Substitutions in a minibinder against Immunity protein 26

An isoleucine on a loop of Immunity protein 26, from Bacillota, stands out at this site: the starting binder surrounds its side chain with nonpolar residues and also hydrogen bonds to its backbone.

The target sequence: MNLHLIQIKRSNKRPKAGDIFVVQPMEGIYYYGKVIYEKTYSIYEMFNDFPLIYIYDHTTNKLCMPQTLDKILIAPLLTNYTPWSRRYFYTIGNIPVTDAEKQLDCGFKAYSILDSKHEDPFYRDIHGERIDYTPKYGAPFGLHSYKGINYELCRALNIED

The starting minibinder, 63 residues long: SRKEKIAVLLMSYINMYPDLDDPKALRRFLRRFGVSEEEGKRVLRLFRPLLREAFLRYFPGFA

Modelled complex:
């Protein structure tokens, strides 16, 4: 998939819980995300110390603090810092994370890499532990970069090459 | 298991750096998590075929 995300501004500070960031999948069209955990403890150590985010189904034509963030577009996503450092996520404010956000029925959708004795797909909780139910919101398991975010956001919005 | 953790590590690398064609960078990434290149190659041989083929498109010398 080609890179459709449009750069905004560089965010030099490490993302913190409650941070509201803007992403621009199309020129002049803004979507909003929130850092739910600034560090995610996982049974997979390569995922530790990276933020877990939600992207909300809320769009504006002006770069401004959103009035409401309640409808989920994509959750959960684990990301490195490249979306901020490469100017694709621009932090515009902070709203403390709510209990409803922390308790969202979400998990990572995963596929077996090695042995196929498990049925695919399966789900993991935000700590990487396998769960045997399907959460309401499922997003791909793995550590994403700005390219992975581009892919997932474009899929969610039906943006094609 | 260690095999699964290494498999997740390998797949995470290509998800983060799909345009990176520097095998030294992959080797450094693996060493950060205590994984030798040889151990990584052994686990790669155990990947499901389609995933192994996808990985080797980015790192053909890791066969």
């Amino acid at each position: 998939m080609n890179l459709h995300l449009i750069q905004i501004k560089r965010s030099n500070k490490r993302p913190k819980a409650g941070d509201i960031f803007v992403v621009q999948p199309m020129e002049g069209i803004y979507y909003y995300g929130k850092v739910i955990y600034e560090k995610t403890y996982s049974i997979y150590e390569m995922f530790n110390d990276f933020p877990l985010i939600y992207i909300y189904d809320h769009t504006t034509n002006k770069l401004c603090m959103p009035q409401t963030l309640d409808k989920i577009l994509i959750a959960p996503l684990l990301t490195n810092y490249t979306p901020w450092s490469r100017r694709y996520f621009y932090t515009i404010g902070n709203i403390p994370v709510t209990d409803a956000e922390k308790q969202l029925d979400c998990g990572f959708k995963a596929y077996s890499i090695l042995d196929s004795k498990h049925e695919d797909p399966f789900y993991r909780d935000i700590h990487g532990e396998r769960i045997d139910y399907t959460p309401k919101y499922g997003a791909p398991f793995g550590l994403h970069s700005y390219k992975g975010i581009n892919y997932e956001l474009c899929r969610a919005l039906n943006i094609e090459d | 298991s260690r095999k699964e953790k290494i498999a997740v590590l390998l797949m995470s690398y290509i998800n983060m750096y799909p345009d990176l064609d520097d095998p030294k960078a992959l080797r450094r990434f693996l060493r950060r998590f205590g994984v030798s290149e040889e151990e990584g190659k052994r686990v790669l041989r155990l990947f499901r075929p389609l995933l192994r083929e996808a990985f080797l498109r980015y790192f053909p010398g890791f066969a």

That isoleucine is the target's Ile113, and the binder meets it with Ala7, Met11, Phe47, Arg48 and Leu51. The binder's first helix also crosses a hydrophobic patch formed by target Tyr44, Met46, Phe47, Phe141 and Leu143. All structures and changes in binding here come from computation, not experiment. Each design is built on the working design, the best so far, and compared with it.

E4I+F47G is predicted to be severely damaging. Binder Glu4, in the first helix, hydrogen bonds to target Tyr44 and forms a salt bridge with Arg124, while the binder's loop residue Phe47 rests against target Ile113 and Leu114. With the charge and the ring both gone, the model cannot place the binder reliably, and neither loss can be blamed alone.

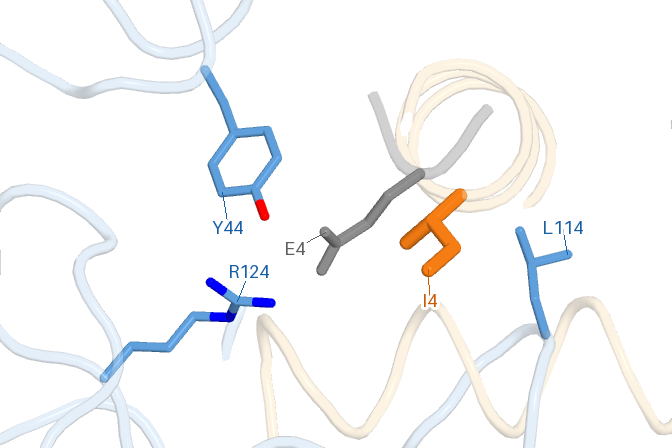
E4I laid onto the earlier pose near target Tyr44, Leu114 and Arg124, with the old side chain gray, the new one orange and target residues blue. The close-ups each come from a single predicted structure, whose polar contacts are dashed; some don't hold up in repeat predictions, and the text doesn't count them.

S12N ranks better and enters the working design. Ser12, in the binder's first helix, only grazes target Phe47 and Leu143. Asparagine reaches target Met46, Phe47, Gly142 and Leu143, and hydrogen bonds to the Leu143 backbone. It probably fills a gap while satisfying a polar backbone group, outweighing the loss of the bond from binder Glu4 to target Tyr44.

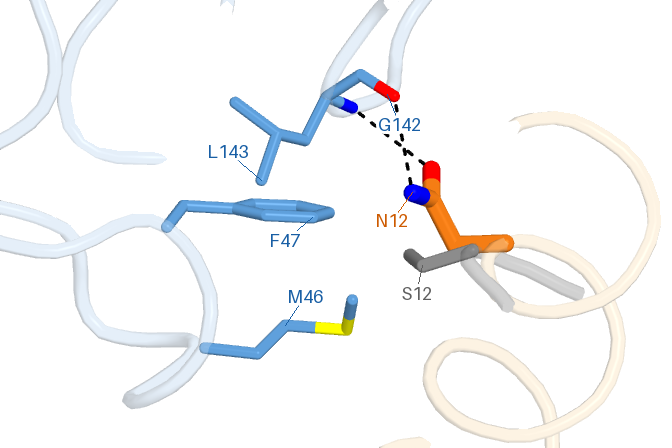
S12N beside target Met46, Phe47, Gly142 and Leu143.

L46E is predicted to be neutral and is not kept. Either side chain at this third-helix position only brushes target Leu114 and Asp115, which may be why a charge is accepted. New contacts from binder Lys3 to target Leu114 and from binder Lys5 to the target's Ile43 backbone bring no evident benefit.

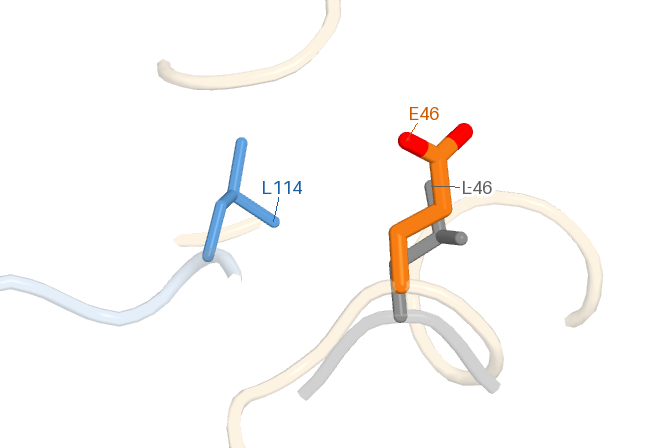
L46E near target Leu114.

With R48N, the design is far less likely to bind, by the model. The binder's loop residue Arg48 lies along target Ser112, Ile113 and Leu114, hydrogen bonds to the Ser112 backbone and pairs with Asp120. Asparagine retains only the main-chain hydrogen bond to target Ile113, apparently being too short to cover this loop. New backbone bonds from binder Asn15 and Met16 to target Ser145 and Asn80 do not compensate.

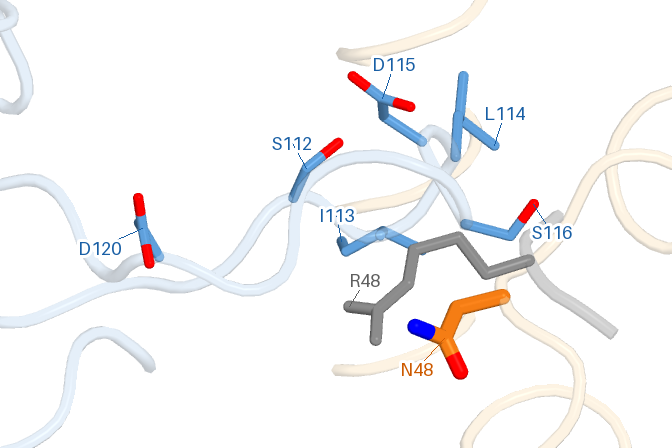
R48N with the target loop from Ser112 to Ser116, and Asp120.

R48Q is predicted to be tolerated, though arginine stays. Glutamine loses the salt bridge to target Asp120, but keeps the main-chain bond to Ile113, hydrogen bonds to the Ser112 and Leu114 backbones and still leans on Leu114. This suggests that reach along the loop matters more than positive charge.

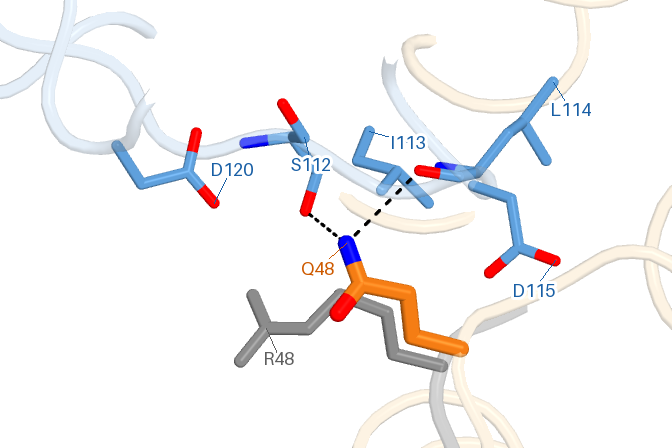
R48Q beside target Ser112, Ile113, Leu114 and Asp120.

K5A+R48N ranks far worse. In the binder's first helix, Ala5 touches target Tyr44 just as lysine does. Binder Asn48 bonds to the backbones of target Ser112 and Ile113, but again lacks arginine's packing and salt bridge. R48N is severely damaging alone, so it probably accounts for the result, which says little about K5A.

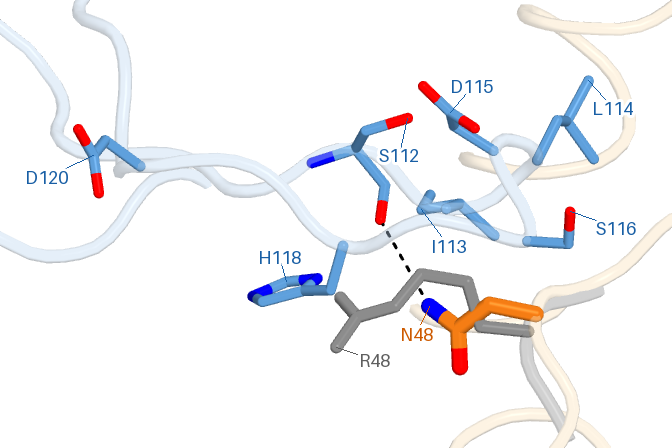
R48N near target Ser112 through Ser116, His118 and Asp120.

E4W is greatly inferior by the score. It removes the first helix's salt bridge to target Arg124, and no dependable placement of the binder emerges. Both designs that put a hydrophobic residue here fare badly, hinting that the acid matters, although tryptophan's bulk could also be responsible.

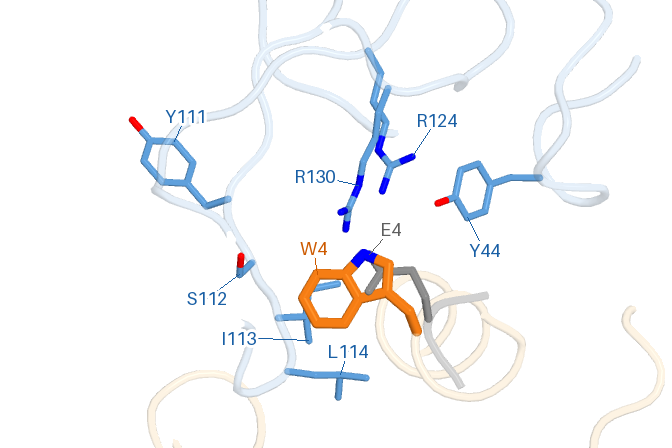
E4W laid onto the earlier pose, with target Tyr44, Tyr111 through Leu114, Arg124 and Arg130.

N12S+L46E is predicted to be deleterious. Back at binder position 12, serine loses the bond to the target's Leu143 backbone and scarcely reaches Met46 and Phe47. Binder Glu46 gains a main-chain bond to target Asp115, and binder Lys3 meets target Leu114. Since L46E alone is neutral, losing the asparagine is the likely cause.

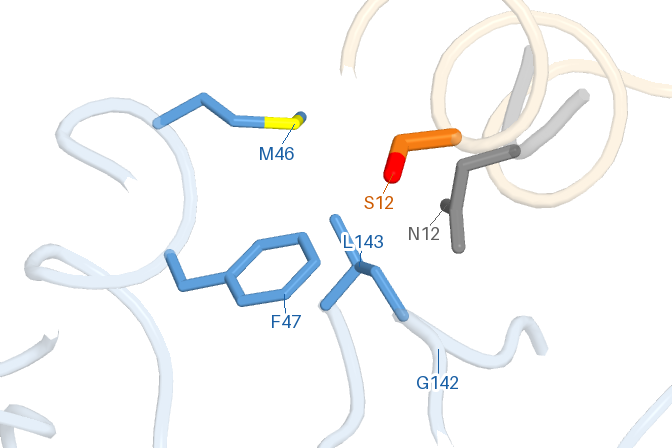
N12S with target Met46, Phe47, Gly142 and Leu143.

P18D+R48Y ranks worse. At binder loop position 18, aspartate trades proline's contact with target Lys147 for salt bridges to Arg86 and Lys147. Binder Tyr48 covers target Ser112 through Asp115 and bonds to the Ile113 and Ser116 backbones, but gives up the Asp120 salt bridge. Binder Leu46 adds a main-chain bond to target Asp115. These plausible contacts do not explain the decline, and neither substitution is tested alone.

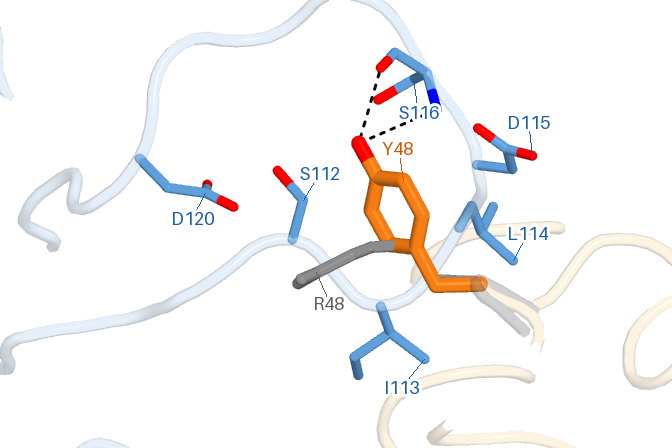
R48Y alongside target Ser112 through Ser116, and Asp120.

A7L+Y17F makes binding much less likely, by the model. Ala7, in the binder's first helix, sits against target Ile113 and Leu114, whereas the binder's loop residue Tyr17 has no consistent target contact. Leucine may crowd a snug space, but the modelled complex is too uncertain to show this, and an effect of Y17F cannot be excluded.

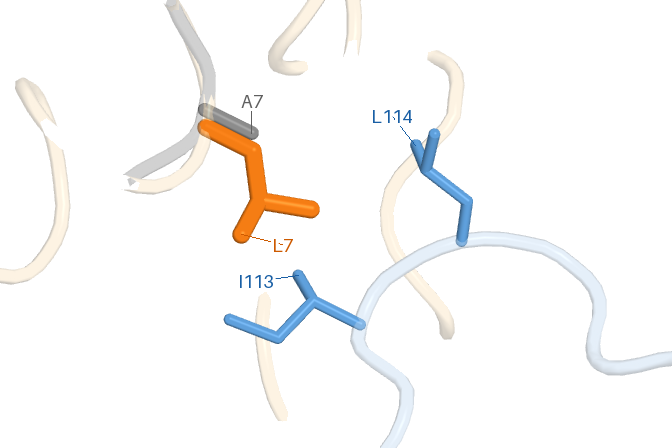
A7L beside target Ile113 and Leu114.

M16A+L51F is predicted to be beneficial, and both substitutions are carried forward. At the end of the binder's first helix, Ala16 still contacts target Leu143, while its backbone bond moves from target Ser145 to Asn80. In the fourth helix, binder Leu51 touches only target Ile113, and phenylalanine's broader ring adds Tyr111 and Ser112. Binder Glu4, Lys5 and Asp19 gain hydrogen bonds to target Tyr44, the Ile43 backbone and Tyr146, respectively, though binder Arg48 stops packing against target Ser112. The binder seems to settle more closely, but the credit cannot be divided.

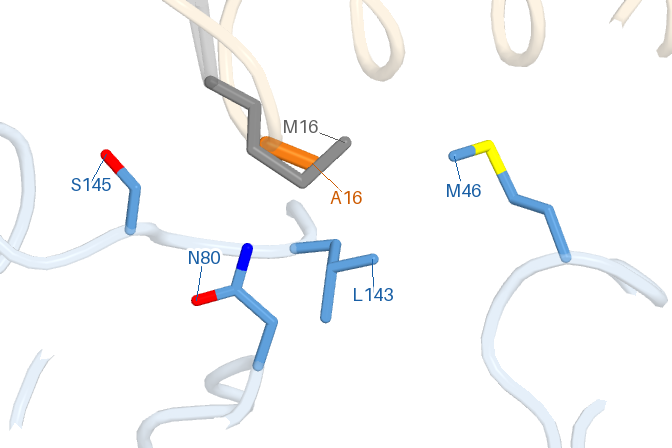
M16A among target Met46, Asn80, Leu143 and Ser145.

R48K ranks about level with the new working design and is not adopted. Lysine preserves the main-chain bond to target Ile113 and the salt bridge to Asp120, and lies along Ser112 through Leu114. Its similar length and charge appear to make up for losing the Ser112 hydrogen bond and the Asp115 contact on the target.

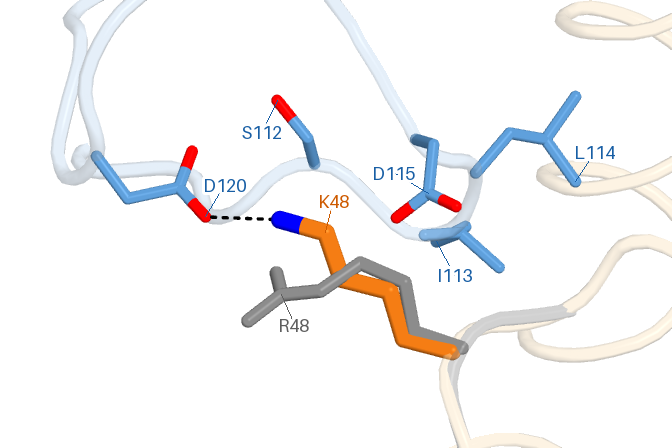
R48K with target Ser112 through Asp115, and Asp120.

F47M+R48K is predicted to be neutral. Binder Met47 covers target Ile113 and Leu114 as phenylalanine does, and binder Lys48 holds arginine's hydrogen bonds and salt bridge. Binder Phe51 loses touch with target Tyr111 and Ser112 at no clear cost, so those contacts may be dispensable.

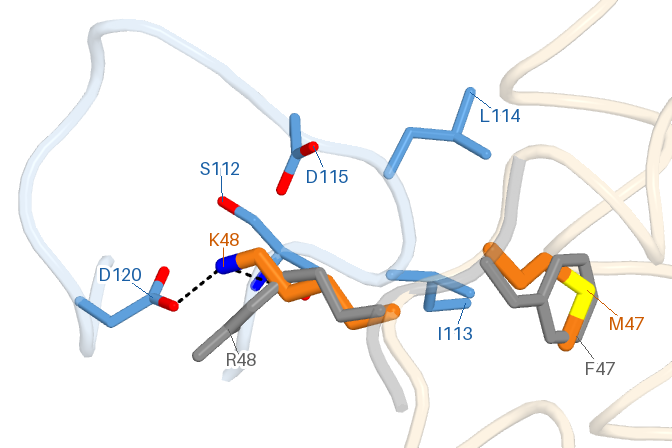
F47M+R48K near target Ser112, Ile113, Leu114 and Asp120.

F47M alone is predicted to be tolerated, leaving the working design unchanged. The contacts with target Ile113 and Leu114 persist, and binder Glu4 adds packing against target Tyr44. A sizeable nonpolar side chain seems sufficient here, aromatic or not.

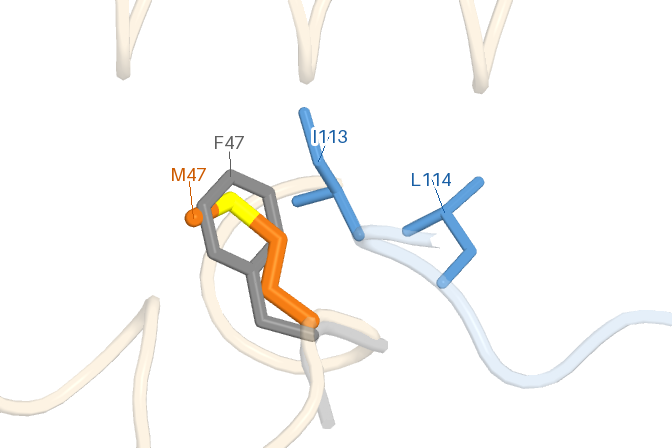
F47M beside target Ile113 and Leu114.

R31A leaves the ranking essentially unchanged and is set aside. Neither arginine nor alanine at this position in the binder's second helix engages the target steadily, which probably explains the indifference.

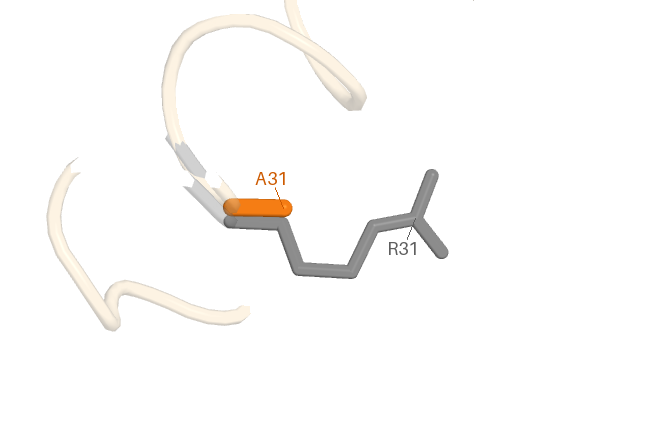
R31A, with no target residue close enough to be drawn.

A16V is inferior by the score. Valine still meets target Leu143 but loses the backbone bond to Asn80. Nearby, binder Asn15 loses its bond to target Ser145, and binder Pro18 comes away from target Ser145 and Lys147. Unlike alanine or the flexible methionine, valine branches next to the backbone, which may keep the helix end from seating.

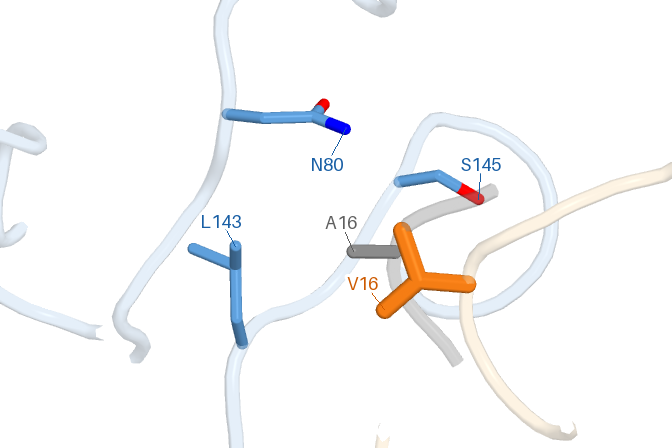
A16V near target Asn80, Leu143 and Ser145.

For L50E the prediction is neutral, and leucine stays. This position in the binder's fourth helix makes no lasting target contact with either residue. The bond from binder Glu4 to target Tyr44 and the contact from binder Phe51 to target Ser112 disappear without apparent penalty.

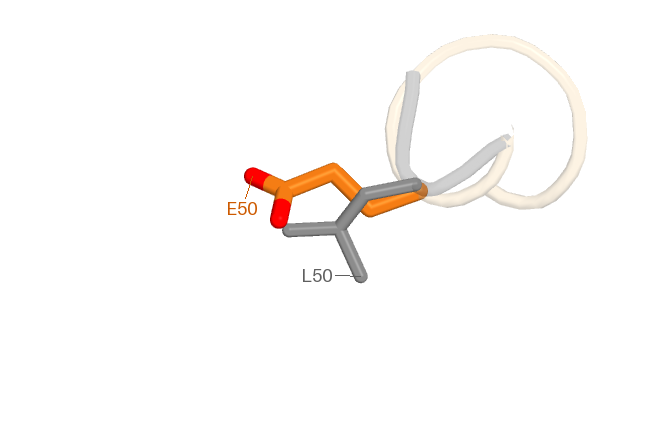
L50E, with no target residue within drawing range.

L46E+R48K is about as likely to bind as the working design, by the model, and is not kept. Like leucine, binder Glu46 only skims target Ile113 through Asp115. Binder Lys48 maintains the Ile113 bond and Asp120 salt bridge with the target, while binder Phe51 again leaves target Ser112. The result agrees with each substitution's neutrality alone.

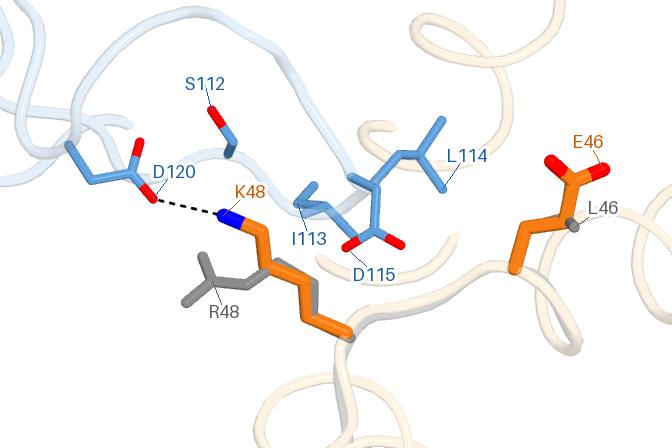
L46E+R48K with target Ser112 through Asp115, and Asp120.

The best design overall is S12N+M16A+L51F, which ranks far better than the start and has a confidently predicted interface.

Its sequence: SRKEKIAVLLMNYINAYPDLDDPKALRRFLRRFGVSEEEGKRVLRLFRPLFREAFLRYFPGFA

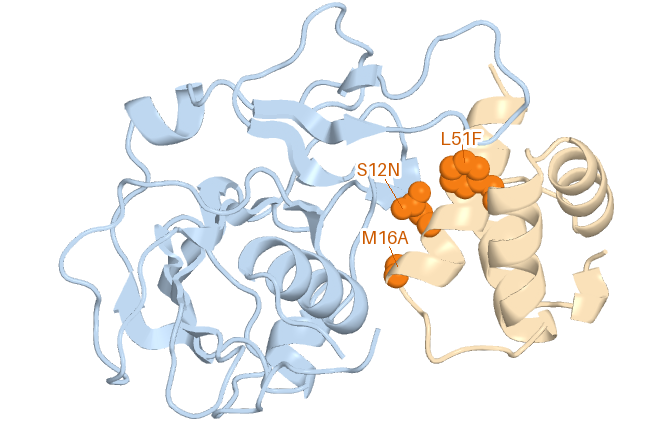
The whole final complex, with the target pale blue, the binder pale orange and the side chains changed by S12N+M16A+L51F as orange spheres.

The predictions favor a binder that encloses the target's Ile113 loop while laying a helix across the neighboring hydrophobic patch. At the loop, binder position 47 takes phenylalanine or methionine, alongside nonpolar Ala7, Met11 and Phe51. Position 48 pairs its main chain with target Ile113 and does best with a long, flexible polar side chain: arginine, lysine or glutamine.

Along the helix, the predictions favor binder Glu4 facing target Arg124, binder Asn12 reaching the target's Leu143 backbone, and alanine over valine at position 16. Binder Val8, Leu9, Phe29 and Phe33 cover the patch, and binder Asp19 pairs with target Arg86 and Lys147, though none of these is varied. Binder positions 31, 46 and 50 tolerate the changes tried. The model argues against tryptophan at 4, serine at 12, valine at 16 and asparagine at 48. Isoleucine at 4, leucine at 7, glycine at 47 and tyrosine at 48 also deserve caution, although each appears only with a second substitution.